The target was an Actinomycetota protein of the fatty acid-binding protein (FABP) family, or possibly one domain of it.

Target sequence: MAFEKCSPELIMKRLEGVWHGQGGGSYPEIGEFDFLENIEFKRSPKGFMRYSQSTTSLQGSPMHQELGYMRVDEHSGSLELLIVQPTGIAEVLVGEVMRDGEDFRFELNSNAVATSPSAKEVTRTGRYYYLENGALSYQLHMEAVGEEYQLHLEASLVRSEGN

The site combined aromatic and aliphatic side chains on β-strands with neighboring, more polar loops. The binder was a 119-residue nanobody.

Starting sequence: QVKLEESGGGLVQAGRSLRLSCAASEHLDDYDFSGWFRQAPGKERESVAVIGTTPSDTSYADSVKGRFTISRDNAKKTLYLQMNSLKPEDTAVYYCAAIDPWEKGGASWGQGTQVTVSS

A model of the two together, with the target as the first chain:
């Protein structure tokens, strides 16, 4: 079995809806942490898809949220994901959609990262998504000035609509 | 960057209590977590107690459960650690931290306060 490039529109259809799951990360100074996550992809009438995300602690305390849009780059046939974070970071992520049967992979890398003057400086991000066996999982990678590009967070989610 | 300053450490006899305070330059409930960590000589820094944005969202290292209590006063921008039934094994430098796992860097740290528990 091998992953091959496919139309980005296929993943847009598969992502639509509400997803819920758990994630976490490990930081050298603070150790391991966990969170619960909700992601919604909502198709707009004009064909792009709204992205919203929120996390809580395992006990339900609010943590992170972010908003964005997913769209297709008509010139290259690539998938784009534009995200803003309350930490003062904006990302423009680009990648190809790869398919193997009913499994999908889309590894998005920052084409650009902008930071507000008060934010910690982040220069590069990557969001690597896998849709397999009805589960949406991802790894978030980051690079800051003076630090190496490295894994920051990961999560695994399932669709929360329907039984 | 939030500035954090610990106080309340010192030398104390085993079985007694201490209360640590951490004064912050910002409201700590704006961070996903805030907490206390400790480092004994020759050992790695370890988590002691962590509190989330909701005051009841607390977690503790197994070695301190039932003896230590973390709390936060948001109006005073202060984090507390009540340390009861102290043991010589609790001897360490205690650090206050404000933590946002989603933000690059993850944590801001204080300078630490020494706690020494004599037998």
């Amino acid at each position: 079995m091998a992953f091959e490039k496919c139309s980005p529109e296929l993943i847009m259809k598969r992502l639509e809806g509400v997803w819920h799951g758990q994630g976490g990360g490990s930081y050298p100074e603070i150790g391991e942490f966990d969170f619960l996550e909700n992601i919604e992809f909502k198709r707009s009438p004009k064909g792009f898809m709204r992205y919203s995300q929120s996390t809580t602690s395992l006990q339900g305390s609010p943590m992170h949220q972010e908003l964005g849009y997913m769209r297709v780059d008509e010139h290259s046939g690539s998938l784009e994901l534009l995200i803003v974070q309350p930490t003062g970071i904006a990302e423009v992520l680009v990648g190809e959609v790869m398919r193997d049967g009913e499994d999908f992979r889309f590894e998005l890398n920052s084409n650009a990262v902008a930071t507000s003057p008060s934010a910690k400086e982040v220069t590069r991000t990557g969001r690597y998504y896998y849709l397999e066996n009805g589960a949406l999982s991802y790894q978030l990678h980051m690079e800051a000035v003076g630090e190496e590009y490295q894994l920051h967070l990961e999560a695994s989610l399932v669709r929360s609509e329907g039984n | 960057q939030v500035k954090l300053e610990e106080s309340g450490g010192g030398l104390v006899q085993a079985g007694r209590s201490l209360r640590l305070s951490c004064a912050a330059s910002e409201h700590l409930d704006d961070y996903d977590f805030s907490g206390w960590f400790r480092q004994a000589p020759g050992k790695e820094r370890e988590s002691v107690a962590v509190i989330g944005t909701t005051p009841s969202d607390t977690s503790y290292a197994d070695s301190v459960k039932g003896r230590f209590t973390i709390s936060r006063d948001n109006a005073k921008k202060t984090l507390y650690l009540q340390m009861n039934s102290l043991k010589p094994e609790d001897t360490a430098v205690y650090y206050c931290a404000a933590i946002d796992p989603w933000e690059k860097g993850g944590a801001s740290w204080g300078q630490g306060t020494q706690v020494t528990v004599s037998s």

Numbering runs sequentially along each chain, without an antibody scheme. Initially, the binder's CDR1 lay against target Met63, CDR2 met the loop around target Ser61, and CDR3 placed Trp102 among target Phe35, His64, Leu140 and Leu153. All structures and outcomes here were predicted by computation, not measured in a laboratory. Each design was made from the current lead and compared with it.

## Design 1: position 52

Gly52→Tyr, in CDR2, ranked better and became the current lead. Glycine had made no consistent contact, whereas tyrosine rested against target Ser57, which the binder's Phe33 no longer touched. The ring probably supplied contact surface where there had been no side chain.

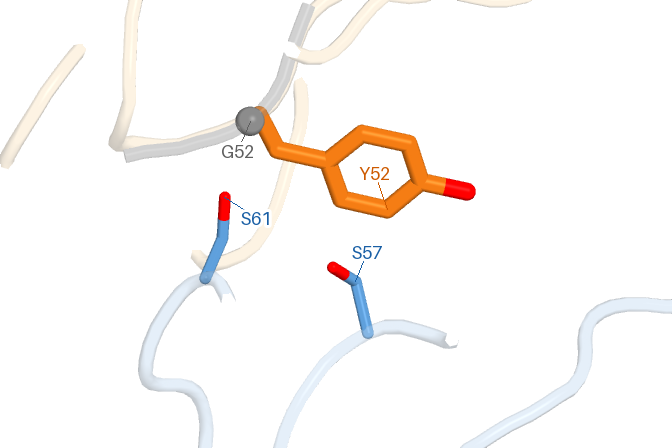
Gly52→Tyr beside target Ser57 and Ser61, with old shown in gray, new in orange and target residues in blue. In every panel, a dashed line is a polar contact in that particular model; the text follows the consensus of the predictions, so the two can differ.

## Design 2: position 107

Ala107→Gln, in CDR3, was predicted to be severely damaging. Alanine had only grazed target Tyr27 and Ile30, and with glutamine the binder could not be placed reliably. A long, polar side chain may have been hard to accommodate beside these hydrophobic residues.

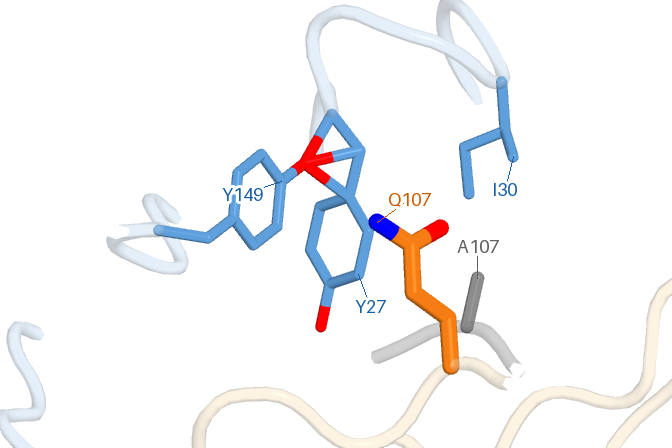
Ala107→Gln, laid onto the earlier design's pose, with target Tyr27, Ile30 and Tyr149.

## Design 3: positions 57 and 104

Asp57→Lys in CDR2 and Lys104→Asp in CDR3 together ranked far worse. The binder's Asp57 had hydrogen-bonded to target Ser57, Gln59 and Ser61, and the backbone of Lys104 to target Lys120. No trustworthy arrangement emerged after the two charge reversals, and their effects could not be separated.

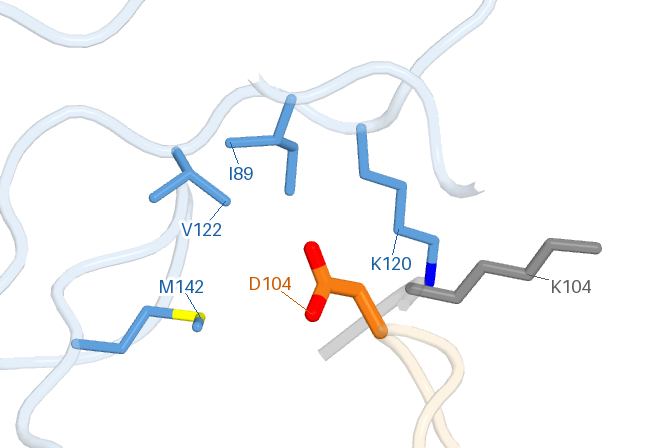
Lys104→Asp with target Ile89, Lys120, Val122 and Met142.

## Design 4: positions 101 and 103

Predicted affinity was much lower with Pro101→Trp and Glu103→Gln, both in CDR3. Proline had touched target Phe33 and made a backbone hydrogen bond to target Tyr27, while glutamate lay against target Thr87. The new complex was too uncertain to interpret. Crowding by tryptophan was plausible, but the glutamine could also have contributed.

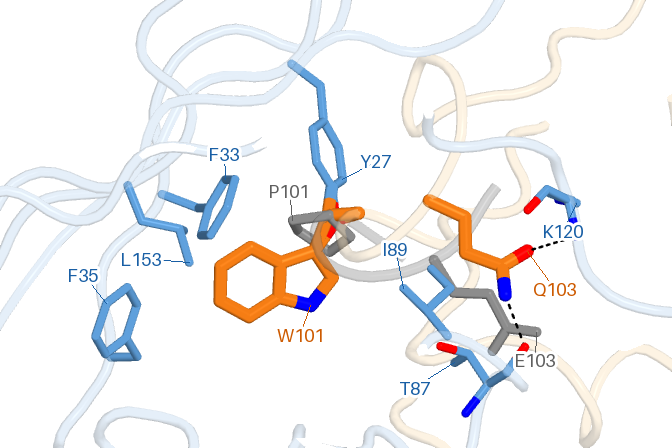
Pro101→Trp and Glu103→Gln with target Tyr27, Phe33, Phe35 and Thr87.

## Design 5: position 101

Pro101→Arg alone ranked far worse. Arginine kept the backbone bond to target Tyr27, added one to His152 and reached His64 and Leu153, but left target Phe33 and brought its positive charge near target Arg127. The binder's Trp102 also lost target Phe35 and Thr55. Repulsion and disturbance of the tryptophan probably outweighed the new contacts.

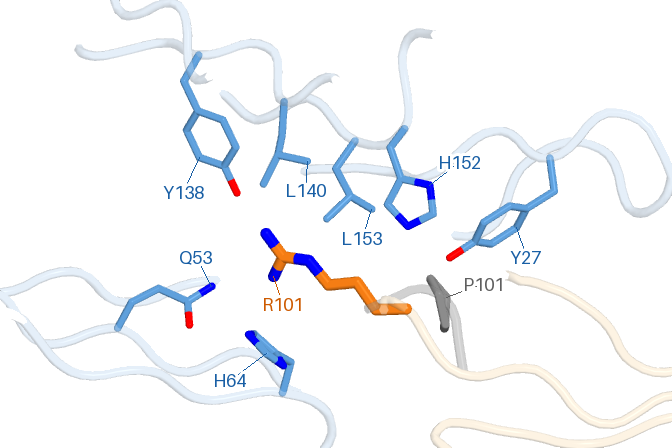
Pro101→Arg with target Tyr27, His64, His152 and Leu153.

## Design 6: positions 54 and 103

Thr54→Asn in CDR2 with Glu103→Ile in CDR3 was predicted to be advantageous, and both were carried forward. Position 54 still hydrogen-bonded to target Ser61, now through the backbone, and isoleucine touched target Thr87 as glutamate had. Removing a charge from the interface may have reduced the cost of shedding water, but neither substitution was isolated.

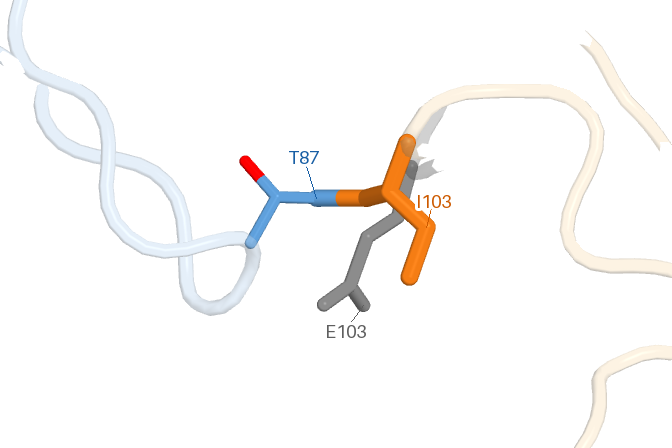
Glu103→Ile beside target Thr87.

## Design 7: positions 101 and 104

The CDR3 pair Pro101→Val and Lys104→Pro ranked better, giving a new current lead. Valine preserved the contact with target Phe33, with a backbone bond to target His152 replacing that to Tyr27. Lysine had only brushed target Lys120 and Glu147, whereas proline settled against target Met142 and His152 and made a backbone bond to Lys120. Compact nonpolar side chains seemed to suit this surface, though the gain belonged to the pair.

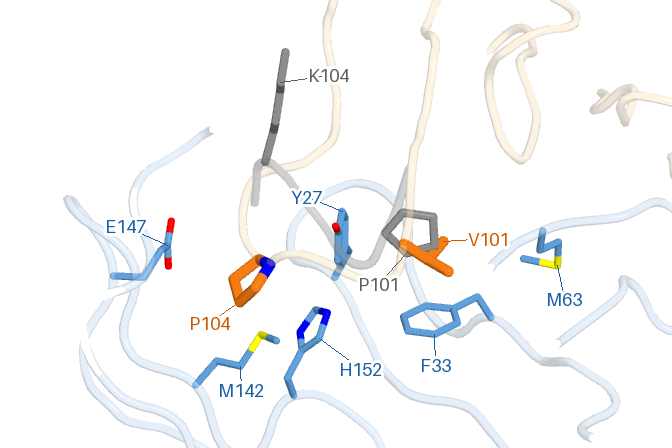
Pro101→Val and Lys104→Pro with target Phe33, Met142 and His152, the old binder laid onto the new pose.

## Design 8: positions 57 and 104

Combining Asp57→His with Pro104→Gly made predicted affinity much lower. Histidine kept the hydrogen bond to target Ser61 but lost that to target Ser57. Glycine gave up proline's backbone bond to target Lys120 and its close fit against Met142 and His152. A looser CDR3, poorer CDR2 hydrogen bonding, or both could have been responsible.

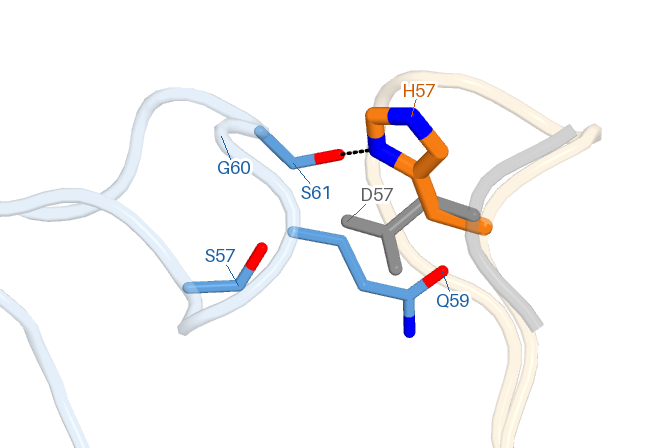
Asp57→His with target Ser57, Gln59, Gly60 and Ser61.

## Design 9: position 103

Ile103→Thr was predicted to be tolerated, ranking about level with the current lead, which kept isoleucine. Of isoleucine's contacts with target Thr87, Lys120 and Val122, threonine retained only Lys120, and several backbone bonds between CDR3 and target Tyr27 disappeared. The binder's Pro104 picked up target Val122, but the contacts did not fully explain the unchanged outcome.

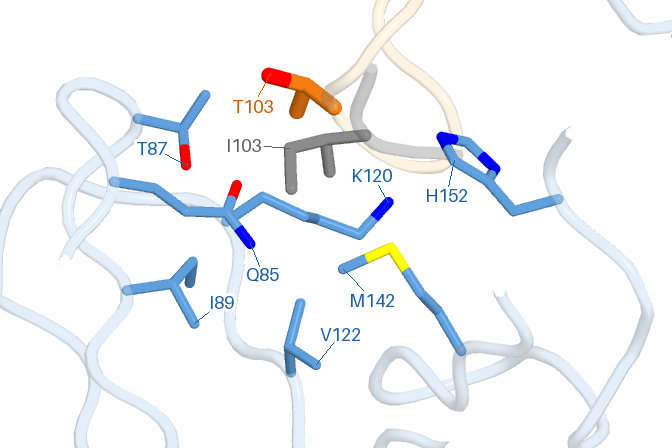
Ile103→Thr with target Thr87, Lys120 and Val122.

## Design 10: position 107

With Ala107→Val, predicted affinity was higher, and the design became the current lead. Valine met target Tyr27 and Ile30, as alanine by now did. The binder's Ile99 also gained target Tyr27, and its Phe33 gained target Phe33. Given the glutamine result, this patch appeared to welcome a little more bulk if it was compact and nonpolar.

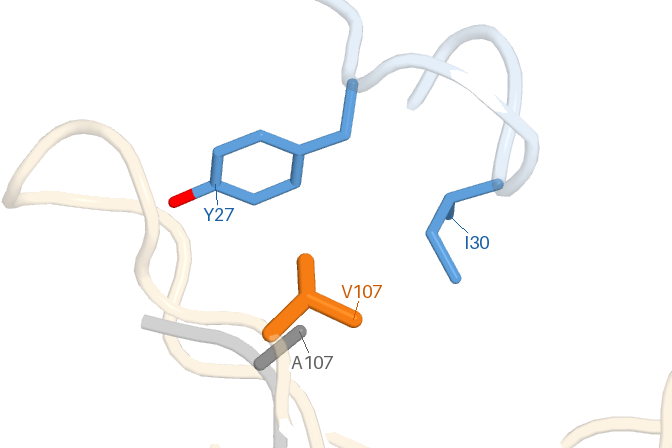
Ala107→Val with target Tyr27 and Ile30.

## Design 11: position 105

Gly105→Pro, in CDR3, was predicted to be highly damaging. Proline touched target Tyr27, Ile30, Met142 and His152, but glycine's backbone bond to target Lys120 was gone, as was the salt bridge from framework Arg45 to target Glu29. Proline lacks an amide hydrogen and restricts the backbone, so it probably forced a less suitable loop shape.

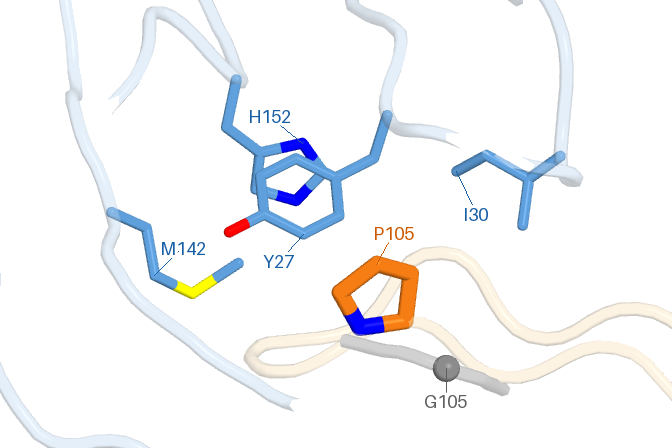
Gly105→Pro with target Tyr27, Ile30, Met142 and His152, the old binder laid onto the new pose.

## Design 12: position 53

Thr53→Ile, in CDR2, left predicted affinity essentially unchanged and was not retained. Both β-branched side chains leaned on target Pro62, suggesting that threonine's hydroxyl mattered little.

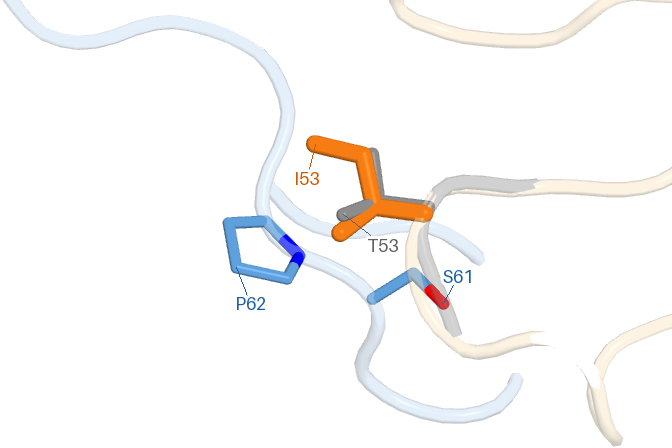
Thr53→Ile with target Ser61 and Pro62.

## Design 13: position 104

Pro104→Val was predicted to be tolerated without advantage, so proline stayed. Valine kept the backbone bond to target Lys120 and the contacts with Met142, Glu147 and His152, adding a backbone bond to His152 and a contact with target Gln150. Proline's ring was apparently dispensable when a similarly sized nonpolar group took its place.

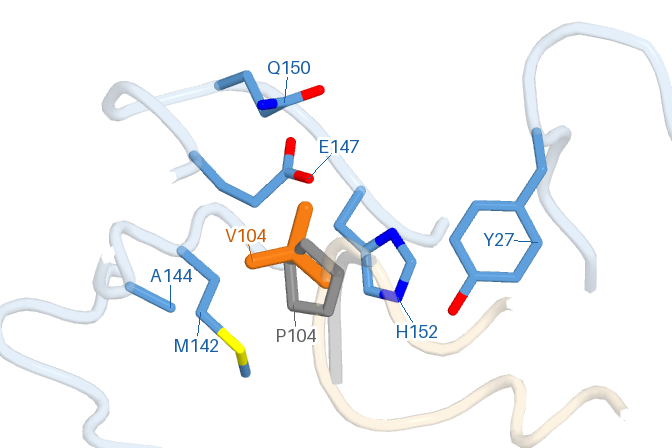
Pro104→Val with target Met142, Glu147, Gln150 and His152.

## Design 14: position 105

Gly105→Arg ranked worse. Arginine formed a salt bridge with target Glu147, but the backbone bond to target Lys120 disappeared and the binder's Ile103 lost target Met142. Both replacements of this glycine removed the same bond, suggesting that its backbone geometry was worth more than added side-chain contacts.

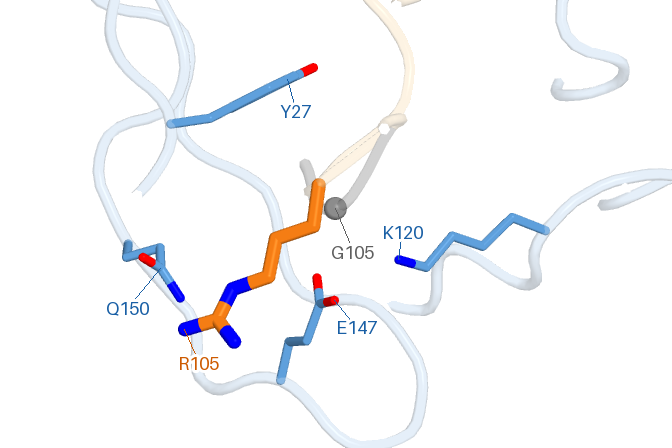
Gly105→Arg with target Tyr27, Lys120, Glu147 and Gln150.

## Design 15: position 33

Phe33→Val, in the binder's CDR1, lowered predicted affinity. Phenylalanine had spanned target Ile30 and Phe33, whereas valine reached only the latter, and the binder's Ile99 shifted from target Tyr27 to target Phe33. The smaller side chain probably covered this hydrophobic patch less completely.

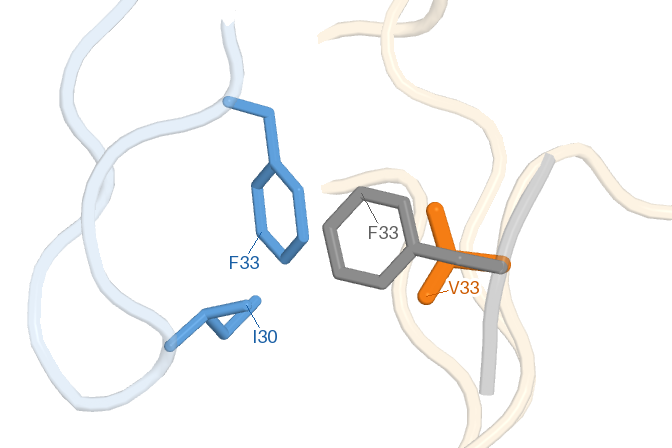
Binder Phe33→Val with target Ile30 and Phe33.

## Design 16: positions 33 and 100

Phe33→Leu with the CDR3 substitution Asp100→Leu was predicted to be damaging. Leu33 held no lasting contact with target Ile30 or Phe33, while Leu100 kept aspartate's backbone bond to target Tyr27. The binder's Ile103 also lost target Val122 and Met142. The result was consistent with a preference for the aromatic ring, although position 100 may have shared the cost.

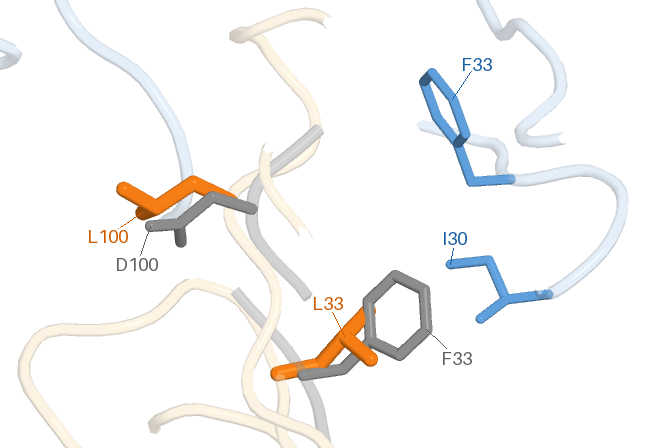
Binder Phe33→Leu and Asp100→Leu with target Ile30 and Phe33.

## Design 17: position 104

Pro104→Asp ranked worse. Aspartate kept the backbone bond to target Lys120 and added a hydrogen bond to the backbone of target Ala144, but lost target His152 and sat close to the like-charged target Glu147. The binder's Ile103 again lost target Val122 and Met142. Since valine had been tolerated, the negative charge was a likely cause.

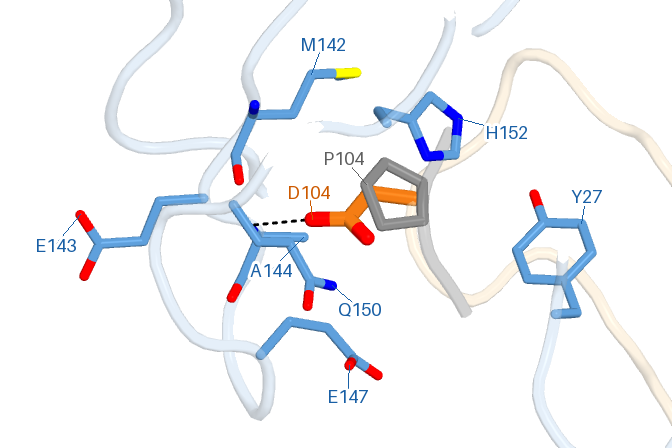
Pro104→Asp with target Met142, Ala144, Glu147 and His152.

## What the predictions favor

Design 10 was the best overall, ranking far better than the start, with a confidently predicted interface. It carried Gly52→Tyr, Thr54→Asn, Pro101→Val, Glu103→Ile, Lys104→Pro and Ala107→Val.

Final sequence: QVKLEESGGGLVQAGRSLRLSCAASEHLDDYDFSGWFRQAPGKERESVAVIYTNPSDTSYADSVKGRFTISRDNAKKTLYLQMNSLKPEDTAVYYCAAIDVWIPGGVSWGQGTQVTVSS

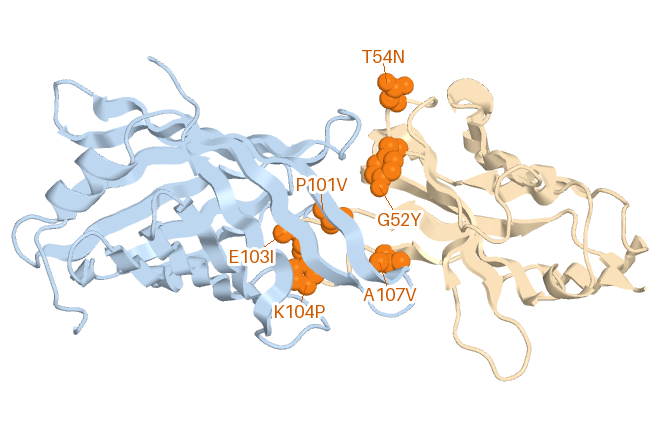
The whole final complex, with the target pale blue, the binder pale orange and side chains that differ from the start as orange spheres.

CDR3 carried most of the modelled interface. Its Trp102, never substituted, lay among target Phe35, His64, Leu140 and Leu153 and hydrogen-bonded to His64 and Glu66, while backbone bonds tied the loop to target Tyr27, Lys120 and His152. Around this core, the predictions favored compact nonpolar residues: valine at 101 against target Phe33, proline or valine at 104 against target Met142 and His152, and valine at 107 against target Tyr27 and Ile30. Position 105 did best as glycine, while 103 accepted isoleucine or threonine.

Elsewhere, they favored aromatic rings at binder position 33, over target Ile30 and Phe33, and at 52, beside target Ser57. Position 53 accepted threonine or isoleucine. The binder's Asp57 hydrogen-bonded to target Ser57, Gln59 and Ser61 and appeared worth keeping, although it was only ever replaced alongside another substitution.

The predictions disfavored positive charge at 101 near target Arg127, negative charge at 104 near target Glu147, a long polar side chain at 107, a smaller one at 33, and new contacts gained at the expense of the backbone bond from Gly105 to target Lys120.